Tuning a minibinder against a Clostridium ATP cone protein

The target, an ATP cone domain-containing protein from Clostridium: MKVIKRDRRTQDFDIDKIKITLIRAAEEAKTPFNESDIDMISKVIKKTIMNDFNGVIRSKEIRCIVLEELRKLGFDNVADLYDNYIKHN

The starting design, a 93-residue minibinder: SFNRDFEIAVKMSNGKGMLLAEKAARAKGVSEQVARRVLMSASFYLTEPGVDVFKKVDKLLKEMKEQQGLSDEQVDALVKLAKEVEKEYKKLQ

In silico complex, binder last:
Amino acid sequence: MKVIKRDRRTQDFDIDKIKITLIRAAEEAKTPFNESDIDMISKVIKKTIMNDFNGVIRSKEIRCIVLEELRKLGFDNVADLYDNYIKHN
Amino acid sequence: SFNRDFEIAVKMSNGKGMLLAEKAARAKGVSEQVARRVLMSASFYLTEPGVDVFKKVDKLLKEMKEQQGLSDEQVDALVKLAKEVEKEYKKLQ
Repeated sequence: MKVIKRDRRTQDFDIDKIKITLIRAAEEAKTPFNESDIDMISKVIKKTIMNDFNGVIRSKEIRCIVLEELRKLGFDNVADLYDNYIKHN
Repeated sequence: SFNRDFEIAVKMSNGKGMLLAEKAARAKGVSEQVARRVLMSASFYLTEPGVDVFKKVDKLLKEMKEQQGLSDEQVDALVKLAKEVEKEYKKLQ
């Protein structure tokens, strides 16, 4: 799986980069994930990406998937902070 | 795909057992967020090969009890919710 960045660079998909950003967003929201939450959320995101995209995904599409999964679980404050991180990077 | 259809059914289902179990948990003071996290954990891990879904759910509930102070009655209601999710999953097999 390749990720197309905003600047048109490509990189390999790495779920651990998403996990790090999620953990940081949850800490800033003062609602840190427990171990089971981050395990489930990251695996759902990875499975969604691998099932719905054929070898290539845009970074903005990853952002949308992450935000949707967070909001489904009622982590709206974490979703807002995650979105701020992606917009400013 | 089967996982998407199951997830939709679990989330948007008119399945009476799941709705009643969620309602029972909510009546005991379980927040909507906590109920959704348990429901989503059970629904996801039921589709994962070689995974003991109730071991995963039990770990989540232990962590929630430590972080959020769930009572034993609330934990029991959430276990019943996860069992209803399994029951619905088996109907779709």

The site is a largely helical face of the target. Hydrophobic M40, V44, L73 and F75 sit among acids such as E35, D37 and D39 and the lysines K43, K47 and K72. The binder lays its second helix across this face, flanked by its first and third.

All structures and outcomes here are computed by a prediction model rather than measured. Each round makes substitutions in the best design so far, the template, which at first is the starting design.

Does the binder hold the target more tightly with L to H at position 60? Seemingly not; its predicted grip stays similar. In the third helix, L60 rests against the target's S36. Histidine keeps that contact, reaches the target's M40 and hydrogen bonds to its D37, but the binder's Y45 slips off that methionine. Gains and losses may cancel, and the template stays.

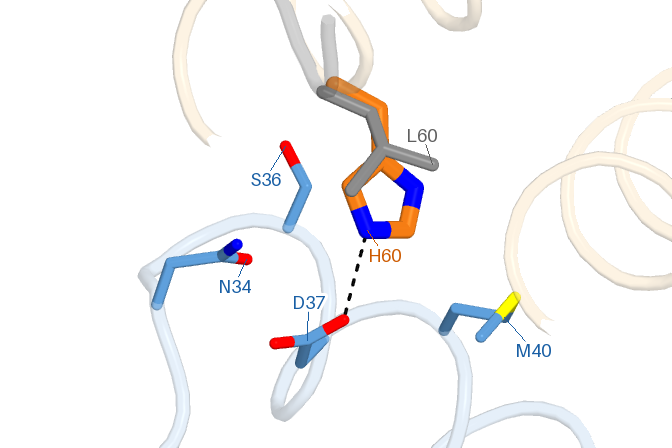
L to H at binder position 60, with the old side chain in gray, the new one in orange and the target's N34, S36, D37 and M40 in blue. In every panel, a dashed line is a polar contact in that particular model; a bond that most other predictions lack is treated as absent in the text.

How do K to H at position 11 and R to Y at position 36 together affect the bound state? It is predicted to be destabilised. In the first helix, K11 lies against the target's K72 despite their like charges, while histidine finds no lasting partner. In the second, R36 hydrogen bonds to that lysine's backbone, while tyrosine leans on the target's L73 instead. Letting go of K72 may be the cost, though neither substitution can be blamed individually.

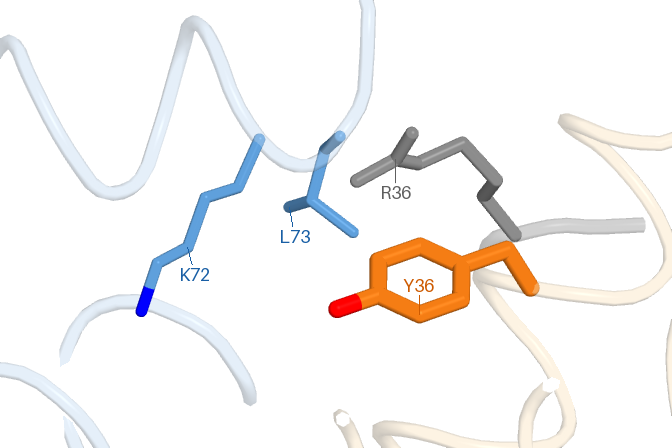
R to Y at binder position 36, beside the target's K72 and L73.

Which binds more tightly, the template or a variant with R to E at position 37? The template, by a wide predicted margin. From the second helix, R37 forms a salt bridge with the target's D37 and packs against its L73 and F75. The model cannot place the variant with confidence, plausibly because glutamate sets one negative charge against another.

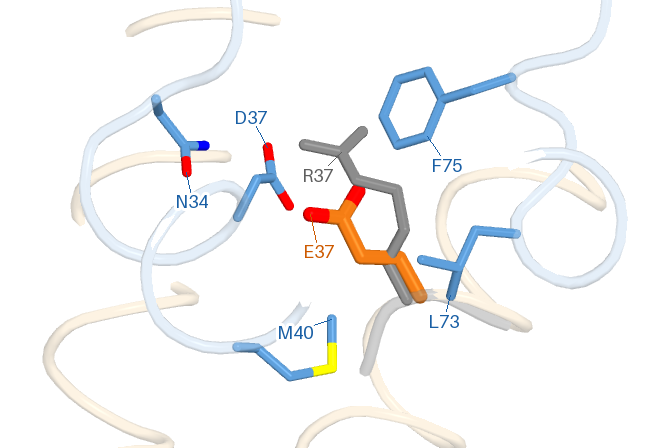
R to E at binder position 37, overlaid on the template's pose near the target's D37, L73 and F75.

Is the interaction likely to be reinforced by L to I at position 60? No, it is predicted to be badly undermined. Isoleucine touches the target's S36 just as leucine does, so the contacts leave the drop unexplained. Branching close to the backbone may suit this helix less well.

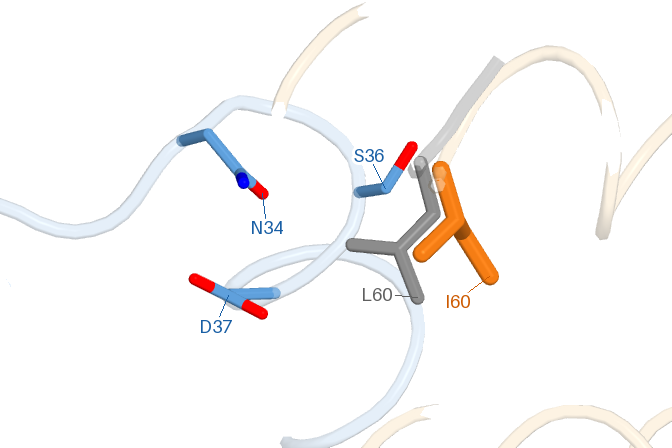
L to I at binder position 60, near the target's N34, S36 and D37.

If a variant with E to R at position 48 were built, would it beat the template? Probably not; it is expected to fall far short. E48 sits in a binder loop and pairs with the target's K47. With arginine, no reliable complex emerges. The target's K43 is also nearby, so a positive side chain probably meets repulsion where the acid finds attraction.

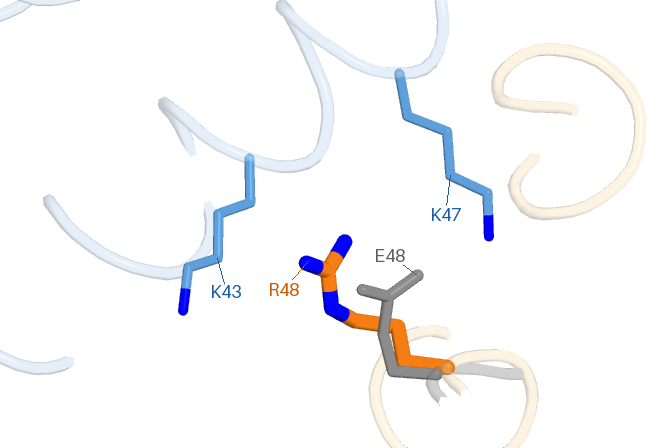
E to R at binder position 48, overlaid on the template's pose by the target's K43 and K47.

Does S to E at position 41 tighten the binder's hold? Seemingly not; the predicted grip loosens sharply. S41, in the second helix, only grazes the target's M40, and the variant has no dependable docking position. Glutamate may be too large for the space, and it would bring negative charge near the target's D37. A residue with little contact is not necessarily free to change.

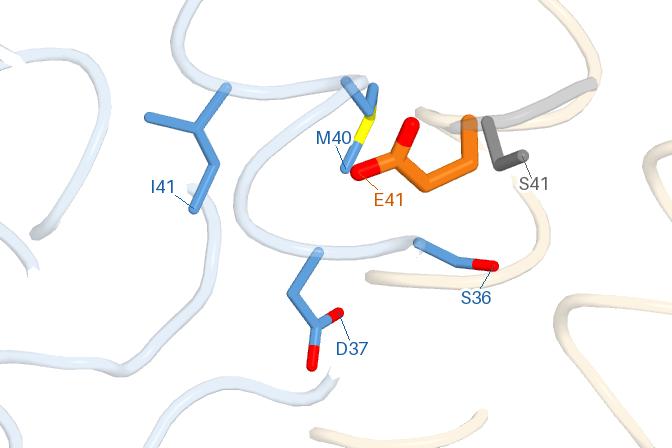
S to E at binder position 41, overlaid on the template's pose near the target's S36, D37, M40 and I41.

What does M to H at position 64 do to the bound state? The model destabilises it considerably. M64, in the third helix, just brushes the target's N34, and histidine turns that into a hydrogen bond. Elsewhere, though, the binder's Q33 stops packing on the target's G74 and its Y45 leaves the target's M40, while other contacts form. A shift in how the binder sits may outweigh the new bond, but the contacts give no clear cause.

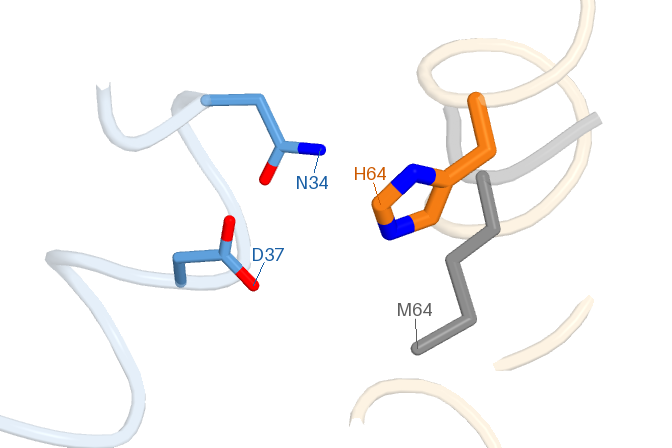
M to H at binder position 64, beside the target's N34 and D37.

Between the template and a variant with L to E at position 60, which is the tighter binder? The prediction strongly favors the template. Leucine's contact with the target's S36 gives way to an uncertain complex. Histidine here can hydrogen bond to the target's D37, whereas glutamate would probably be repelled by it.

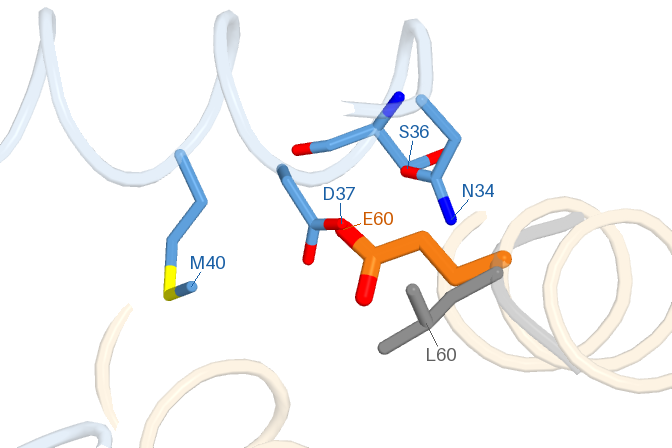
L to E at binder position 60, overlaid on the template's pose near the target's S36, D37 and M40.

Would E to Y at position 63 reinforce the interaction? No, it is expected to weaken it greatly. Although E63, in the third helix, lies near the target's like-charged E35, it packs on the target's N34 and hydrogen bonds to both the side chain and backbone of its S36. The tyrosine variant cannot be docked convincingly. A bulky ring probably cannot reproduce the bonds that a carboxylate accepts here.

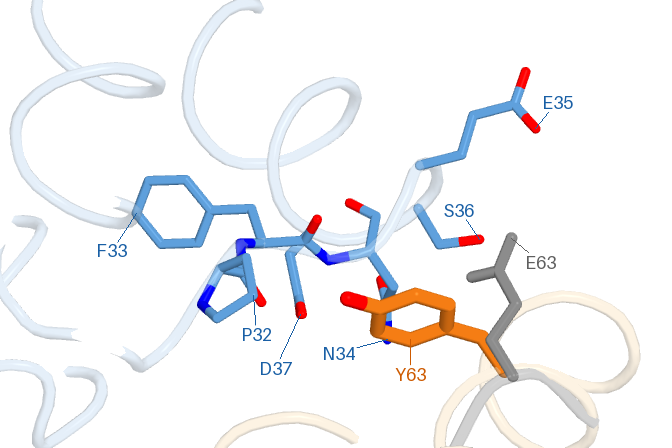
E to Y at binder position 63, overlaid on the template's pose by the target's N34, E35 and S36.

Would a design with E to K at position 7 outdo the template? Probably not; they are predicted to be even. E7, in the first helix, has no consistent partner, and lysine only skims the target's V44 and E69. The binder's T47 loses its hydrogen bond to the target's K47, while its K11 moves away from the like-charged K72 of the target. The position seems too peripheral for its charge to matter much, and the template stays.

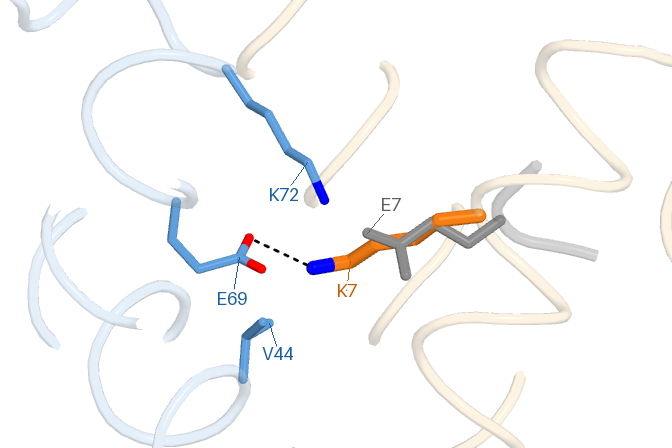
E to K at binder position 7, near the target's V44, E69 and K72.

Does the binder grip more firmly with F to L at position 44? Seemingly yes; predicted binding improves. F44, in the second helix, packs against the target's M40, K43 and V44. Leucine keeps all of these and adds the target's K47, while the binder's R37 and M40 gain packing on the target's M40 and V44, respectively. A smaller hydrophobic side chain may let the helices settle closer together. This variant becomes the template.

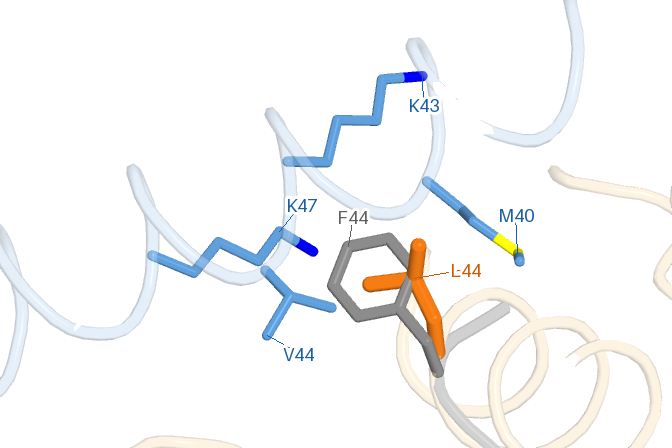
F to L at binder position 44, against the target's M40, K43, V44 and K47.

How does the bound state respond to M to Q at position 40 together with L to H at position 60? It is stabilised in the model. Glutamine, in the second helix, preserves methionine's packing on the target's M40, V44 and L73 and adds a hydrogen bond to its E69. Histidine again extends from the target's S36 to its D37 and M40, and the binder's E48 gains a salt bridge with the target's K43.

Both new side chains combine packing with hydrogen bonding, which may suit a hydrophobic patch with a charged rim. Histidine alone made little difference on the earlier template, but glutamine is never tested alone, so the credit belongs to the pair. Both are carried forward.

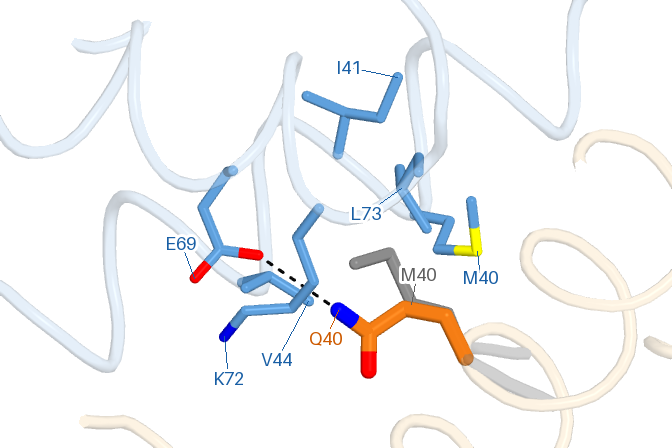
M to Q at binder position 40, among the target's M40, V44, E69, K72 and L73.

Set against the template, how does a variant with N to D at position 3 compare? The variant is predicted to bind more tightly. N3, in the binder's opening loop, has no stable contact. Aspartate forms a salt bridge with the target's K47 and a backbone hydrogen bond to its N51. Nearby, the binder's F6 takes over packing on the target's V44 and K47 as its F2 moves to N51. The added charge seems to anchor this end of the chain, and D3 joins the template.

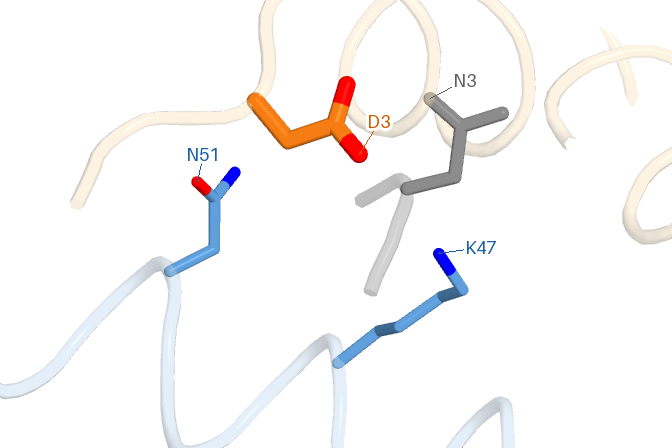
N to D at binder position 3, with the previous binder overlaid on the new pose by the target's K47 and N51.

Is N to W at position 14 likely to strengthen the interaction? No, the model suggests a severe setback. In the current template, N14 reaches from the first helix to hydrogen bond with the target's K72. Tryptophan leaves the binding arrangement unresolved. It lacks asparagine's oxygen to accept that bond, and its large ring may not fit.

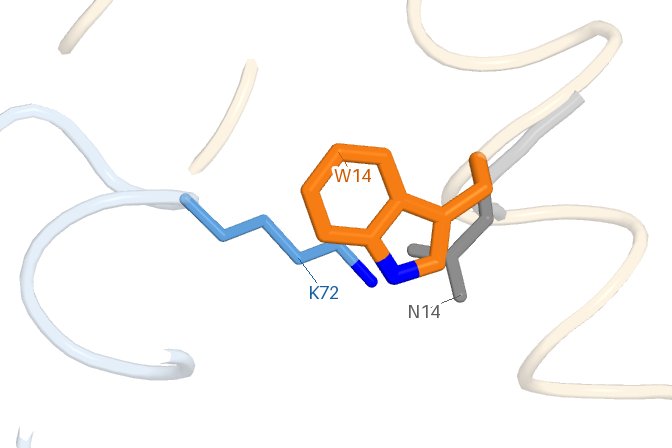
N to W at binder position 14, overlaid on the template's pose beside the target's K72.

Suppose the binder were made with E to L at position 48: would it surpass the template? Probably not; it is expected to trail far behind. E48 now forms a salt bridge with the target's K43 and packs along its K47, and with leucine the model finds no trustworthy fit. Since both neutral and positive replacements fare poorly, the negative charge itself appears to matter.

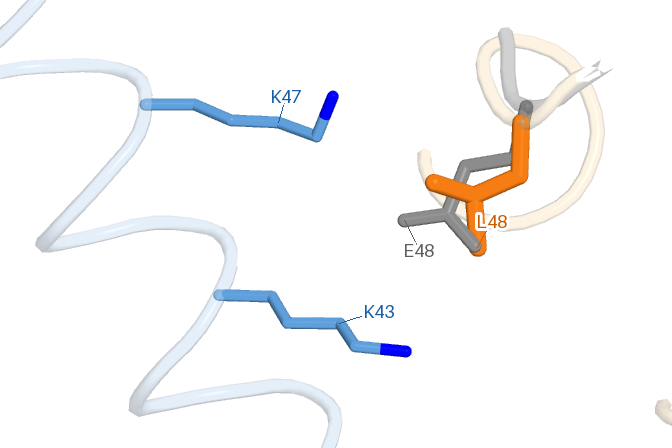
E to L at binder position 48, overlaid on the template's pose by the target's K43 and K47.

Does D to E at position 3 give a tighter hold? Seemingly not; the predicted grip loosens. Glutamate has the same charge, yet it hardly reaches the target's K47, and both the salt bridge and the backbone bond to the target's N51 disappear. The binder's F6 also loses packing on the target's V44 and T48. Together with the asparagine result, this suggests that the position needs both a negative charge and a short side chain.

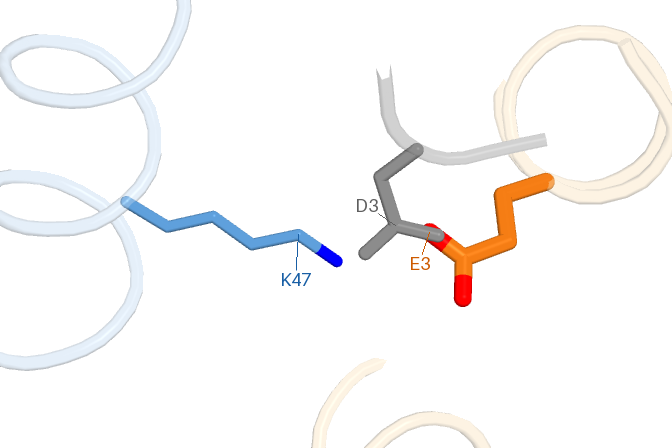
D to E at binder position 3, with the previous binder overlaid on the new pose near the target's K47.

What is the impact of R to E at position 36 on the bound state? It is computed to be much less stable. Glutamate keeps arginine's packing on the target's L73 and forms a salt bridge with its K72, but gives up the hydrogen bond to that lysine's backbone. Further away, the binder's D3 loses its bond to the target's N51, and its F6 leaves the target's V44 and K47. Arginine can donate to a backbone carbonyl and glutamate cannot, which may matter more here than pairing opposite charges.

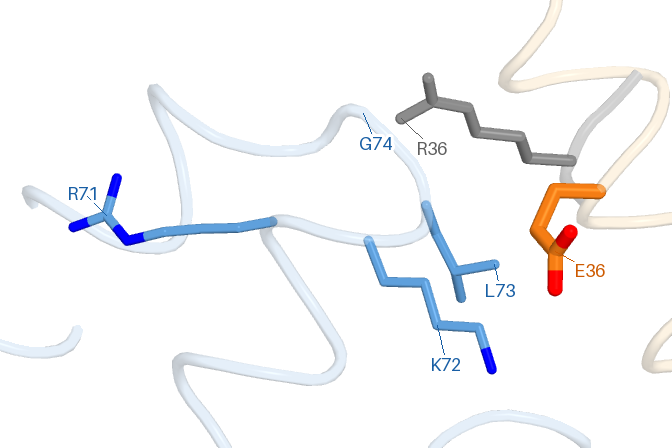
R to E at binder position 36, near the target's R71, K72, L73 and G74.

Which holds the target better, the template or a variant with R to Y at position 36 and M to H at position 64? The template, and the predicted gap is large. The template's R36 engages the target's K72 backbone and L73, and its M64 lightly touches the target's N34, whereas the variant has no credible bound structure. Histidine alone was costly earlier, and tyrosine previously lost the backbone bond, so either or both could be responsible.

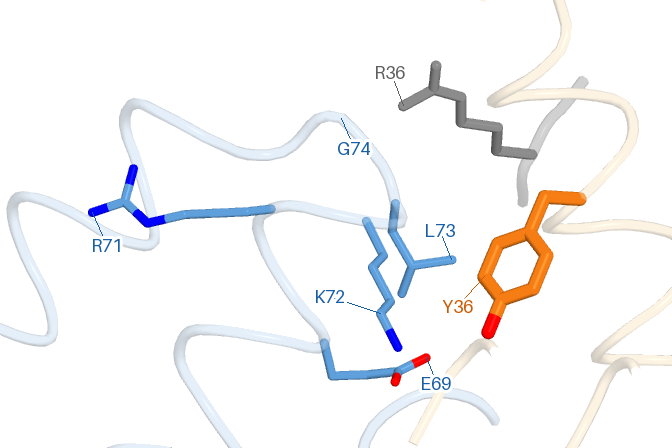
R to Y at binder position 36, near the target's E69, K72, L73 and G74.

The best design overall carries N to D at position 3, M to Q at position 40, F to L at position 44 and L to H at position 60. It is predicted to bind far better than the starting design, and its modelled interface is confident.

Its sequence is: SFDRDFEIAVKMSNGKGMLLAEKAARAKGVSEQVARRVLQSASLYLTEPGVDVFKKVDKHLKEMKEQQGLSDEQVDALVKLAKEVEKEYKKLQ

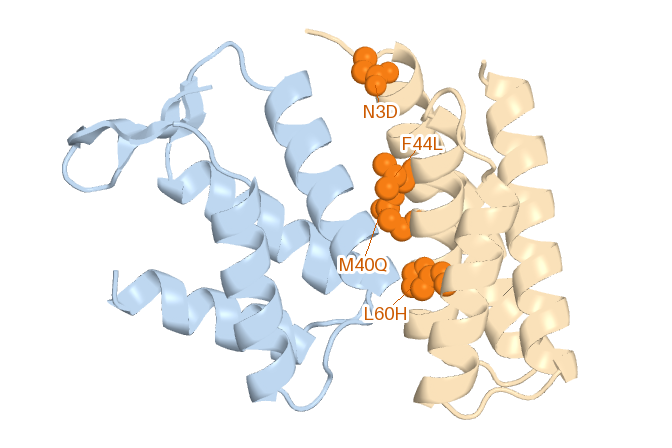
The whole final complex, with the target in pale blue, the binder in pale orange and the side chains that differ from the start as orange spheres.

What does this target want from a binder? At the center, the predictions favor leucine over phenylalanine at binder position 44, against the target's M40 and V44. Beside it they favor the pairing of Q40 and H60, side chains that both pack and hydrogen bond. In the final model, Q40 bonds to the target's K72 and H60 to its D37.

Around that center, they favor matched charges: a short aspartate at binder position 3 for the target's K47, glutamate at 48 for its K43, and arginine at 37 for its D37. They also favor keeping well-placed hydrogen bonds, from the binder's R36 and N14 to the target's K72 and from its E63 to the target's S36.

The predictions argue against acids at binder positions 36, 37, 41 and 60, large rings at 14 and 63, isoleucine at 60, histidine at 64, and removing the acid at 48. A new salt bridge or hydrogen bond appears to help only when the rest of the interface stays well seated.